# Mutating a minibinder against an HxlR family regulator

The target is an HxlR family transcriptional regulator from Burkholderiaceae.

Target sequence: MLHGIMTTNASDPRTCSIASTLSLIGEKWTILILRDVFHGVTRFDDFLRRLECSPAVLSARLRTLTDAGLLRKVGYREPGERERFEYRPTRAAVDLLPVLVGLMQWGDCHMAPDGGPVEIRSRANGKLVRAALVDEDGAEVSPRDMQVIPVQKRAGG

Starting binder sequence: SEQEERVEDALDGFDVLAERRLGDPKIADEVVDAFIERVERGEVEFFDDDEALYELIYEFIDEWRRR

All structures and effects on binding here are computed predictions, with nothing measured experimentally.

## 1. Asp24Ser

The binder's Asp24 lies in a loop and makes no lasting contact with the target. With serine there, computed binding is essentially unchanged. Serine also finds no partner, and the starting sequence remains the working design.

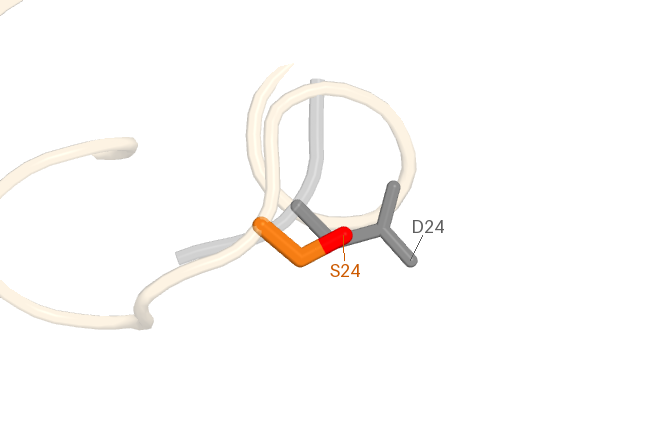
Asp24Ser, with the old side chain gray and the new one orange; target residues, blue in close-ups, are too distant to appear. Dashes in these pictures mark polar contacts in a single prediction; a bond that most other predictions lack is treated as absent in the text.

## 2. Asp12Pro, Val44Ile and Tyr58Glu

In binder helix 1, Asp12 rests against target Phe44 and Phe85 and hydrogen-bonds to the latter's backbone. The binder's Val44 is in a loop without target contacts, while its Tyr58, in helix 3, grazes target Pro55.

The candidate ranks better and becomes the working design. Pro12 lies against target Phe44 and Tyr87, whereas Ile44 and Glu58 have no steady partners. A nonpolar ring plausibly suits this aromatic patch better than a carboxylate, although proline's contribution is not isolated.

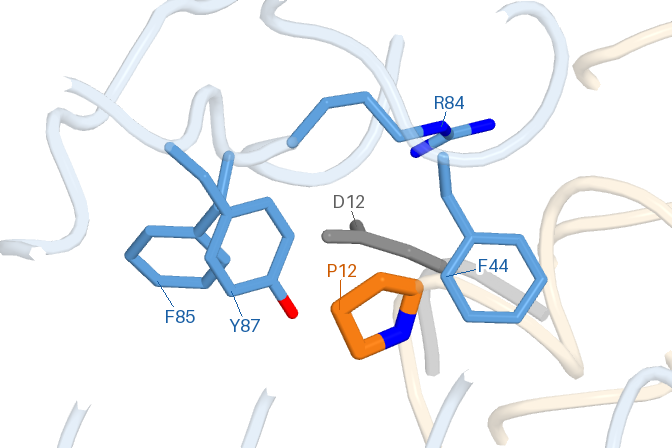
Asp12Pro beside target Phe44, Arg84, Phe85 and Tyr87.

## 3. Asp9Ser and Asp15Ala

Both mutations remove acids from helix 1, where Asp9 touches target Arg63 and Asp15 forms salt bridges with target Arg82 and Arg84.

Computed binding goes down, and the pair is dropped. The binder cannot be placed reliably, perhaps because it has lost charges that complement these arginines.

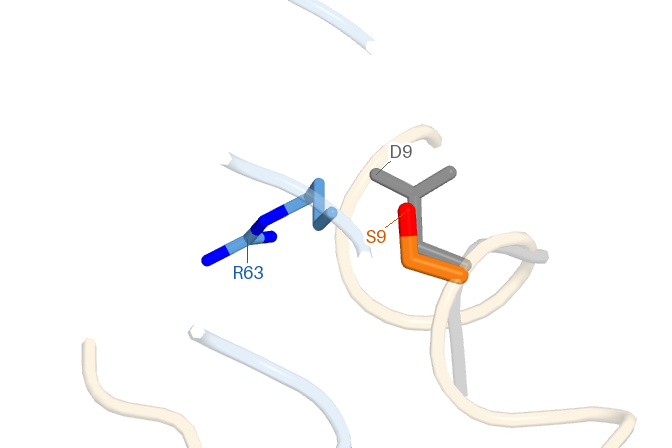
Asp9Ser beside target Arg63.

## 4. Asp15Arg

This mutation reverses the charge of Asp15, the partner of target Arg82 and Arg84.

The candidate ranks far worse and is discarded. No dependable bound arrangement emerges. Repulsion probably replaces attraction, and this time the loss can be assigned to position 15 alone.

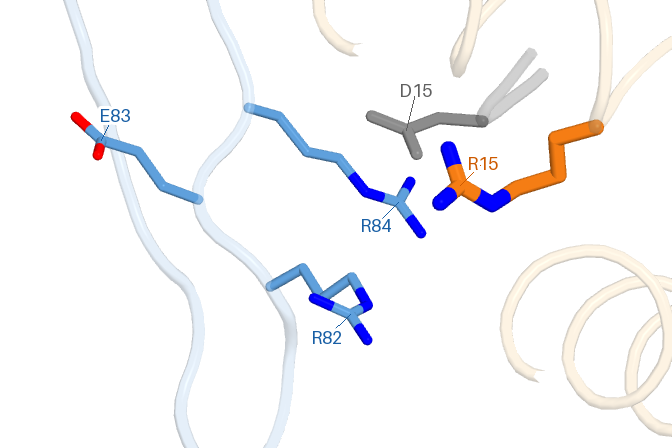
Asp15Arg beside target Arg82, Glu83 and Arg84.

## 5. Asp15Tyr, Arg20Asn and Pro25Asp

Asp15 pairs with target Arg82 and Arg84, and Arg20, farther along helix 1, sits near the like charge of target Arg49. Pro25, in helix 2, contacts target Glu81.

The combination is predicted to weaken binding and is not kept. Its geometry is uncertain, but tyrosine cannot form salt bridges, and Asp25 may repel target Glu81.

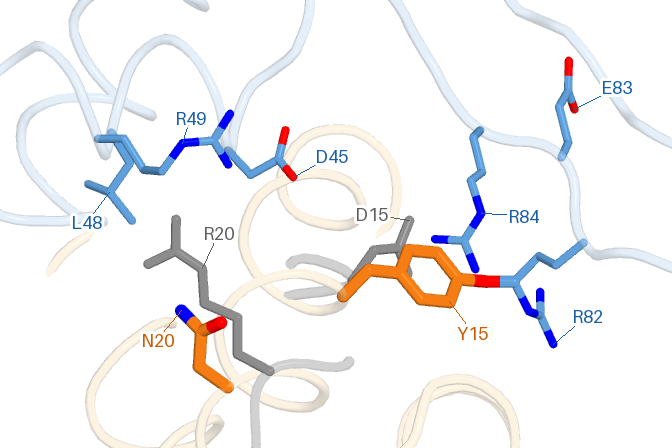
Asp15Tyr and Arg20Asn with target Asp45, Leu48, Arg49, Arg82, Glu83 and Arg84.

## 6. Tyr54Phe

Tyr54, in binder helix 3, covers Pro55, Ala56 and Ser59 on a target helix. The mutation removes only its hydroxyl.

Computed binding goes up, giving a new working design. Phe54 keeps the same neighbours, while binder Asp9 now sits near the like charge of target Asp67. The largely nonpolar patch probably favors a ring with no hydroxyl to strip of water.

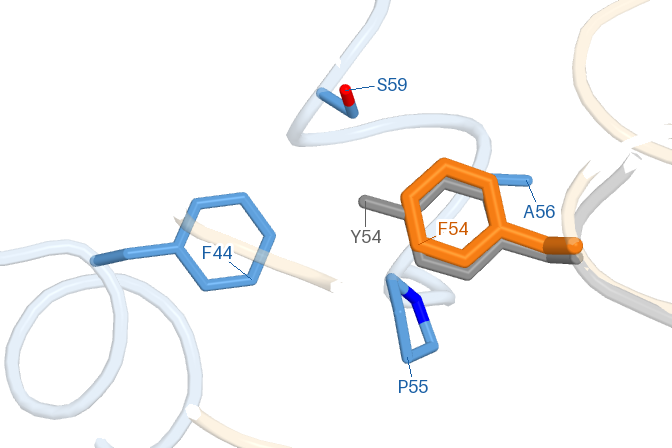
Tyr54Phe with target Phe44, Pro55, Ala56 and Ser59.

## 7. Pro25Arg and Phe46Pro

Pro25 leans against Glu81 in a target loop. Phe46, in a binder loop, has no stable target contact.

The candidate comes out ahead in the prediction, and both mutations are carried forward. Arg25 forms a salt bridge with target Glu81, though it also lies against the positive target Arg84. Elsewhere, binder Asp9 gains a bridge to target Lys73, and binder Glu19 loses its bridge to target Arg84. Charge pairing at position 25 is a likely benefit, but Pro46 may contribute.

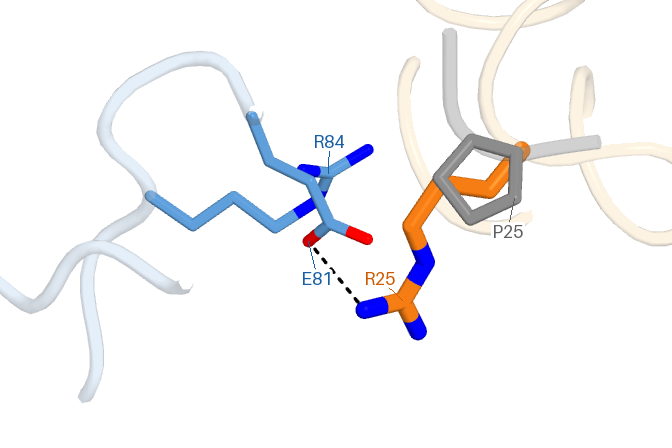
Pro25Arg beside target Glu81 and Arg84.

## 8. Arg20Glu and Arg25Pro

Arg20 is close to target Arg49, and Arg25 pairs with target Glu81 while touching target Arg84.

Computed binding goes down sharply, so both arginines stay. Neither replacement holds a target contact. Despite some gains elsewhere, helix 1 loses packing against target Phe44, Arg84 and Tyr87. Losing the Glu81 bridge may explain part of the drop, and Glu20 fails to pair with target Arg49 despite their opposite charges.

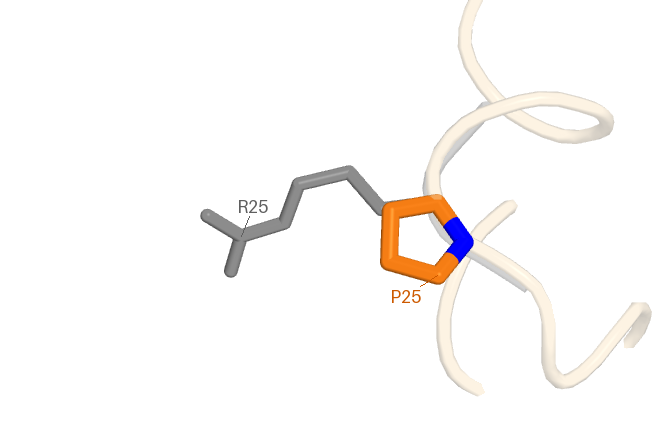
Arg25Pro, with the old binder overlaid on the new pose and no target residue near enough to draw.

## 9. Arg41Ala

Arg41, in binder helix 2, does not engage the target. The alanine candidate ranks about the same, leaving the working design unchanged. Ala41 makes no contact either, which probably explains the tolerance.

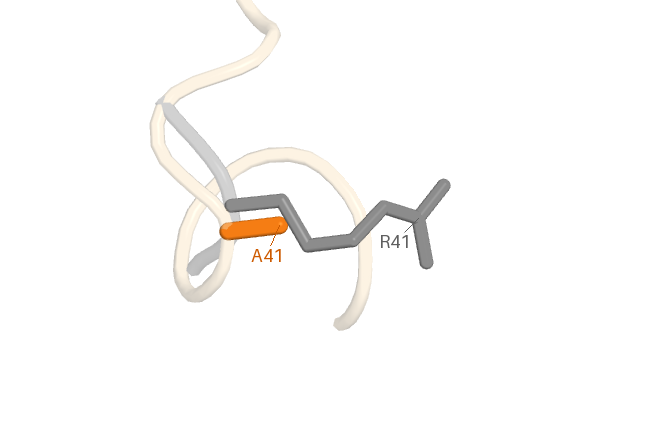
Arg41Ala, with no target residue close enough to show.

## 10. Arg20Tyr and Asp50Thr

Arg20 neighbours target Arg49. Asp50, in helix 3, touches target Ala60 and forms a salt bridge with target Arg63.

The candidate falls far behind in the prediction and is set aside. Its placement is unreliable. Neutral threonine cannot retain the salt bridge, a plausible cause, although the bulky Tyr20 could also be responsible.

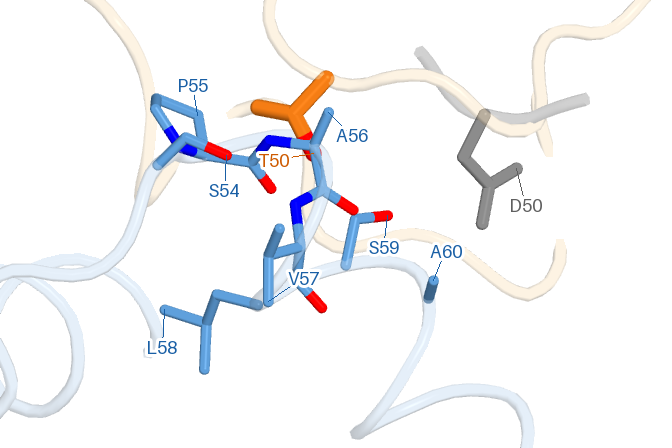
Asp50Thr overlaid on the earlier pose, with target residues Ser54 through Ala60.

## 11. Arg6Asn, Asp9Glu and Asp33His

In helix 1, Arg6 and Asp9 both lie by target Arg63, and Asp9 also pairs with target Lys73 near target Asp67. Asp33, in helix 2, brushes target Arg82.

These mutations are predicted to weaken binding greatly and are rejected. Without a trustworthy complex, the cause is unresolved. Glutamate preserves the charge at position 9, so its extra length or the other mutations may be at fault.

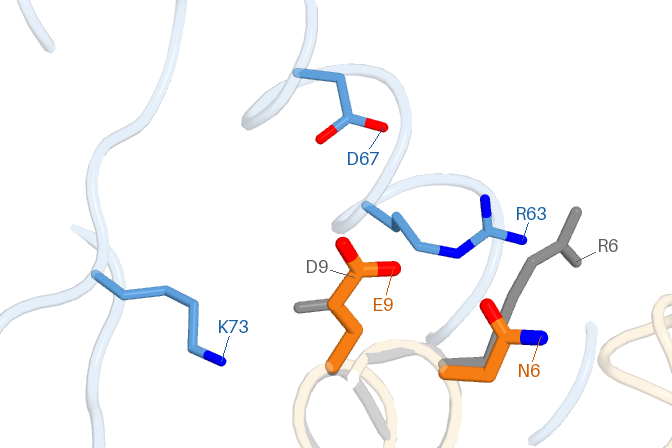
Asp9Glu and Arg6Asn overlaid on the earlier pose, with target Arg63, Asp67 and Lys73.

## 12. Leu11Phe and Glu51Gln

Leu11, in helix 1, only just reaches target Arg82, and Glu51, in helix 3, skims target Ala56.

The candidate ranks far worse and is not retained. The binder shifts: Phe11 meets target Ser59, and Gln51 has no partner. New contacts form, but binder Asp9 leaves target Arg63 and binder Pro12 leaves target Phe44. The larger ring may steer helix 1 into a poorer arrangement.

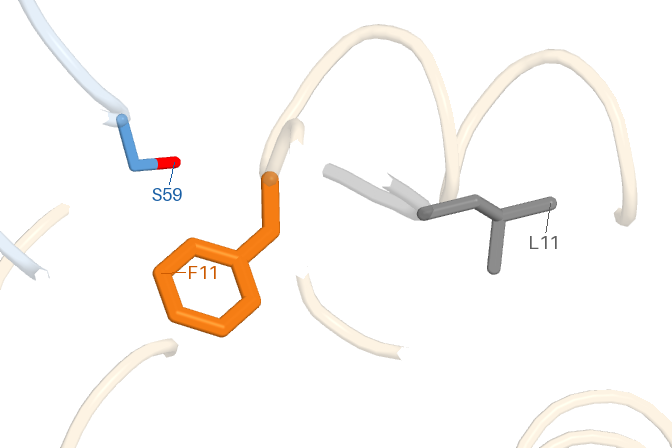
Leu11Phe beside target Ser59, with the old binder overlaid on the new pose.

## 13. Glu5Arg

Glu5, early in helix 1, has no persistent target contact. Computed binding holds about level after the charge reversal, which is not adopted.

Arg5 pairs with target Asp67 but approaches target Arg63, and binder Asp9 loses its bridge to target Lys73. The gains and losses may cancel.

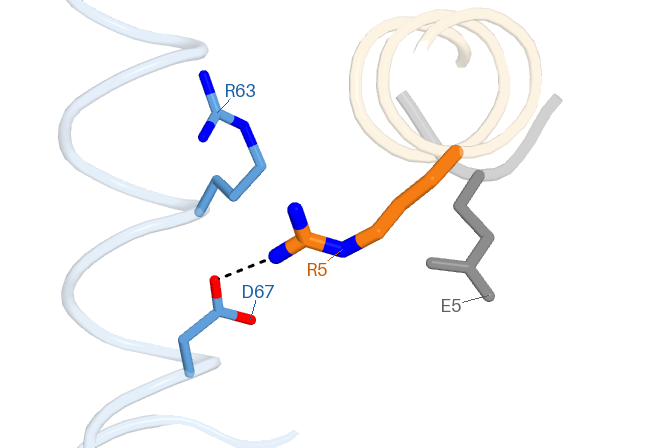
Glu5Arg beside target Arg63 and Asp67.

## 14. Val16Leu and Phe54Ile

Val16, in helix 1, fits against target Phe44 and Asp45, while Phe54 covers target Pro55, Ala56 and Ser59.

Computed binding drops steeply, and the working design stands. No convincing complex is modelled. Both replacements are hydrophobic, suggesting that shape matters: leucine may crowd its site, or isoleucine may substitute poorly for a flat ring.

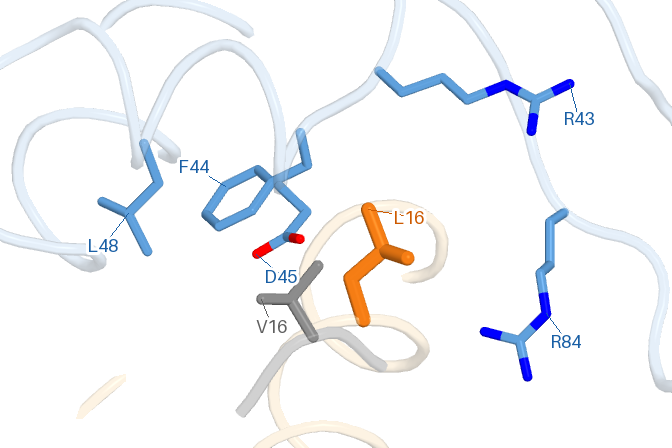
Val16Leu with target Arg43, Phe44, Asp45, Leu48 and Arg84.

## 15. Phe14Leu and Glu55Ala

Neither Phe14, in binder helix 1, nor Glu55, in helix 3, steadily touches the target.

The pair is predicted to strengthen binding and joins the working design. The new residues also lack target contacts, so no direct interaction explains the gain. Elsewhere, binder Pro12 meets target Lys73, binder Arg20 meets target Leu48, and binder Asp9 trades its Lys73 salt bridge for a backbone hydrogen bond. Some packing against target Arg84 and Pro55 is lost. The mutations may subtly adjust how the helices sit.

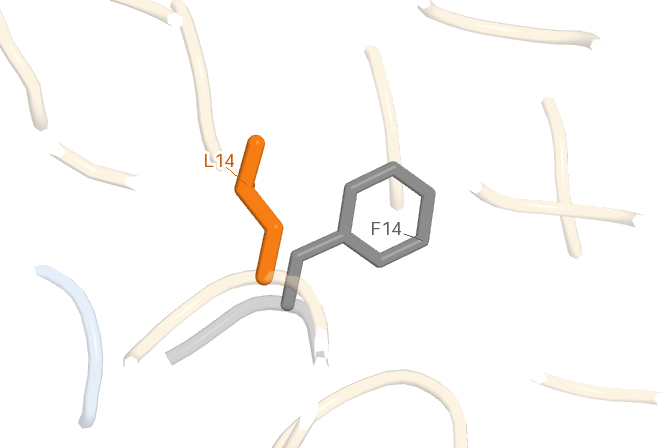
Phe14Leu, with no target residue within drawing distance.

## 16. Glu8Met, Ala10Gly and Phe54Trp

In helix 1, Glu8 makes a backbone hydrogen bond to target Lys73, and Ala10 lightly touches target Ser59. Phe54 lies over target Pro55, Ala56 and Ser59.

The candidate comes out far behind in the prediction and is discarded. Its contacts cannot be assigned reliably. Glycine may destabilize the helix and tryptophan may be too large, but the mutations' effects cannot be separated.

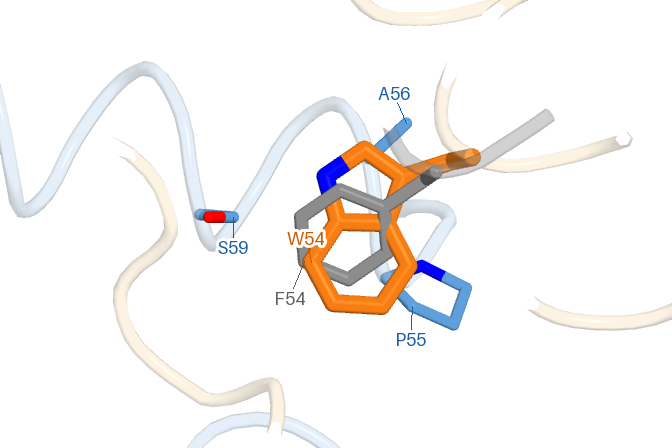
Phe54Trp beside target Pro55, Ala56 and Ser59.

## The resulting design

Candidate 15 is the best overall and ranks far better than the start in the prediction. It carries Asp12Pro, Phe14Leu, Pro25Arg, Val44Ile, Phe46Pro, Tyr54Phe, Glu55Ala and Tyr58Glu.

Final binder sequence: SEQEERVEDALPGLDVLAERRLGDRKIADEVVDAFIERVERGEIEPFDDDEALFALIEEFIDEWRRR

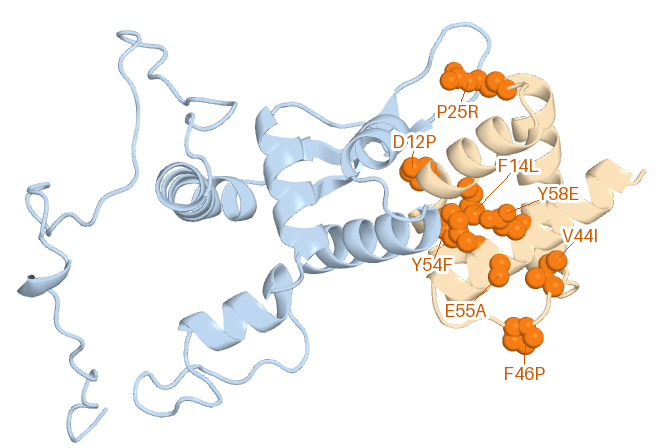
The final complex, with the target pale blue, the binder pale orange and side chains that differ from the start as orange spheres.

## What this target wants from a binder

The predictions favor acids facing the target's arginines. Binder Asp15 and Asp29 pair with target Arg82 and Arg84, Asp33 with target Arg82, and Asp50 with target Arg63, which binder Asp9 also touches. The evidence is clearest for Asp15. Conversely, binder Arg20 and Arg25 complement target Asp45 and Glu81, respectively.

They also favor closely fitted nonpolar groups: binder Pro12 and Val16 against target Phe44, and binder Phe54 over target Pro55, Ala56 and Ser59. Phenylalanine in place of tyrosine at position 54 is the only gain traced to a single mutation.

The clearest thing to avoid is a positive charge at binder position 15. Combined mutations also caution against removing the interface acids or Arg20 and Arg25, enlarging residues 11 or 16, and replacing Phe54 with a branched or larger side chain. Computed binding fares best when matched charges surround compact nonpolar contacts.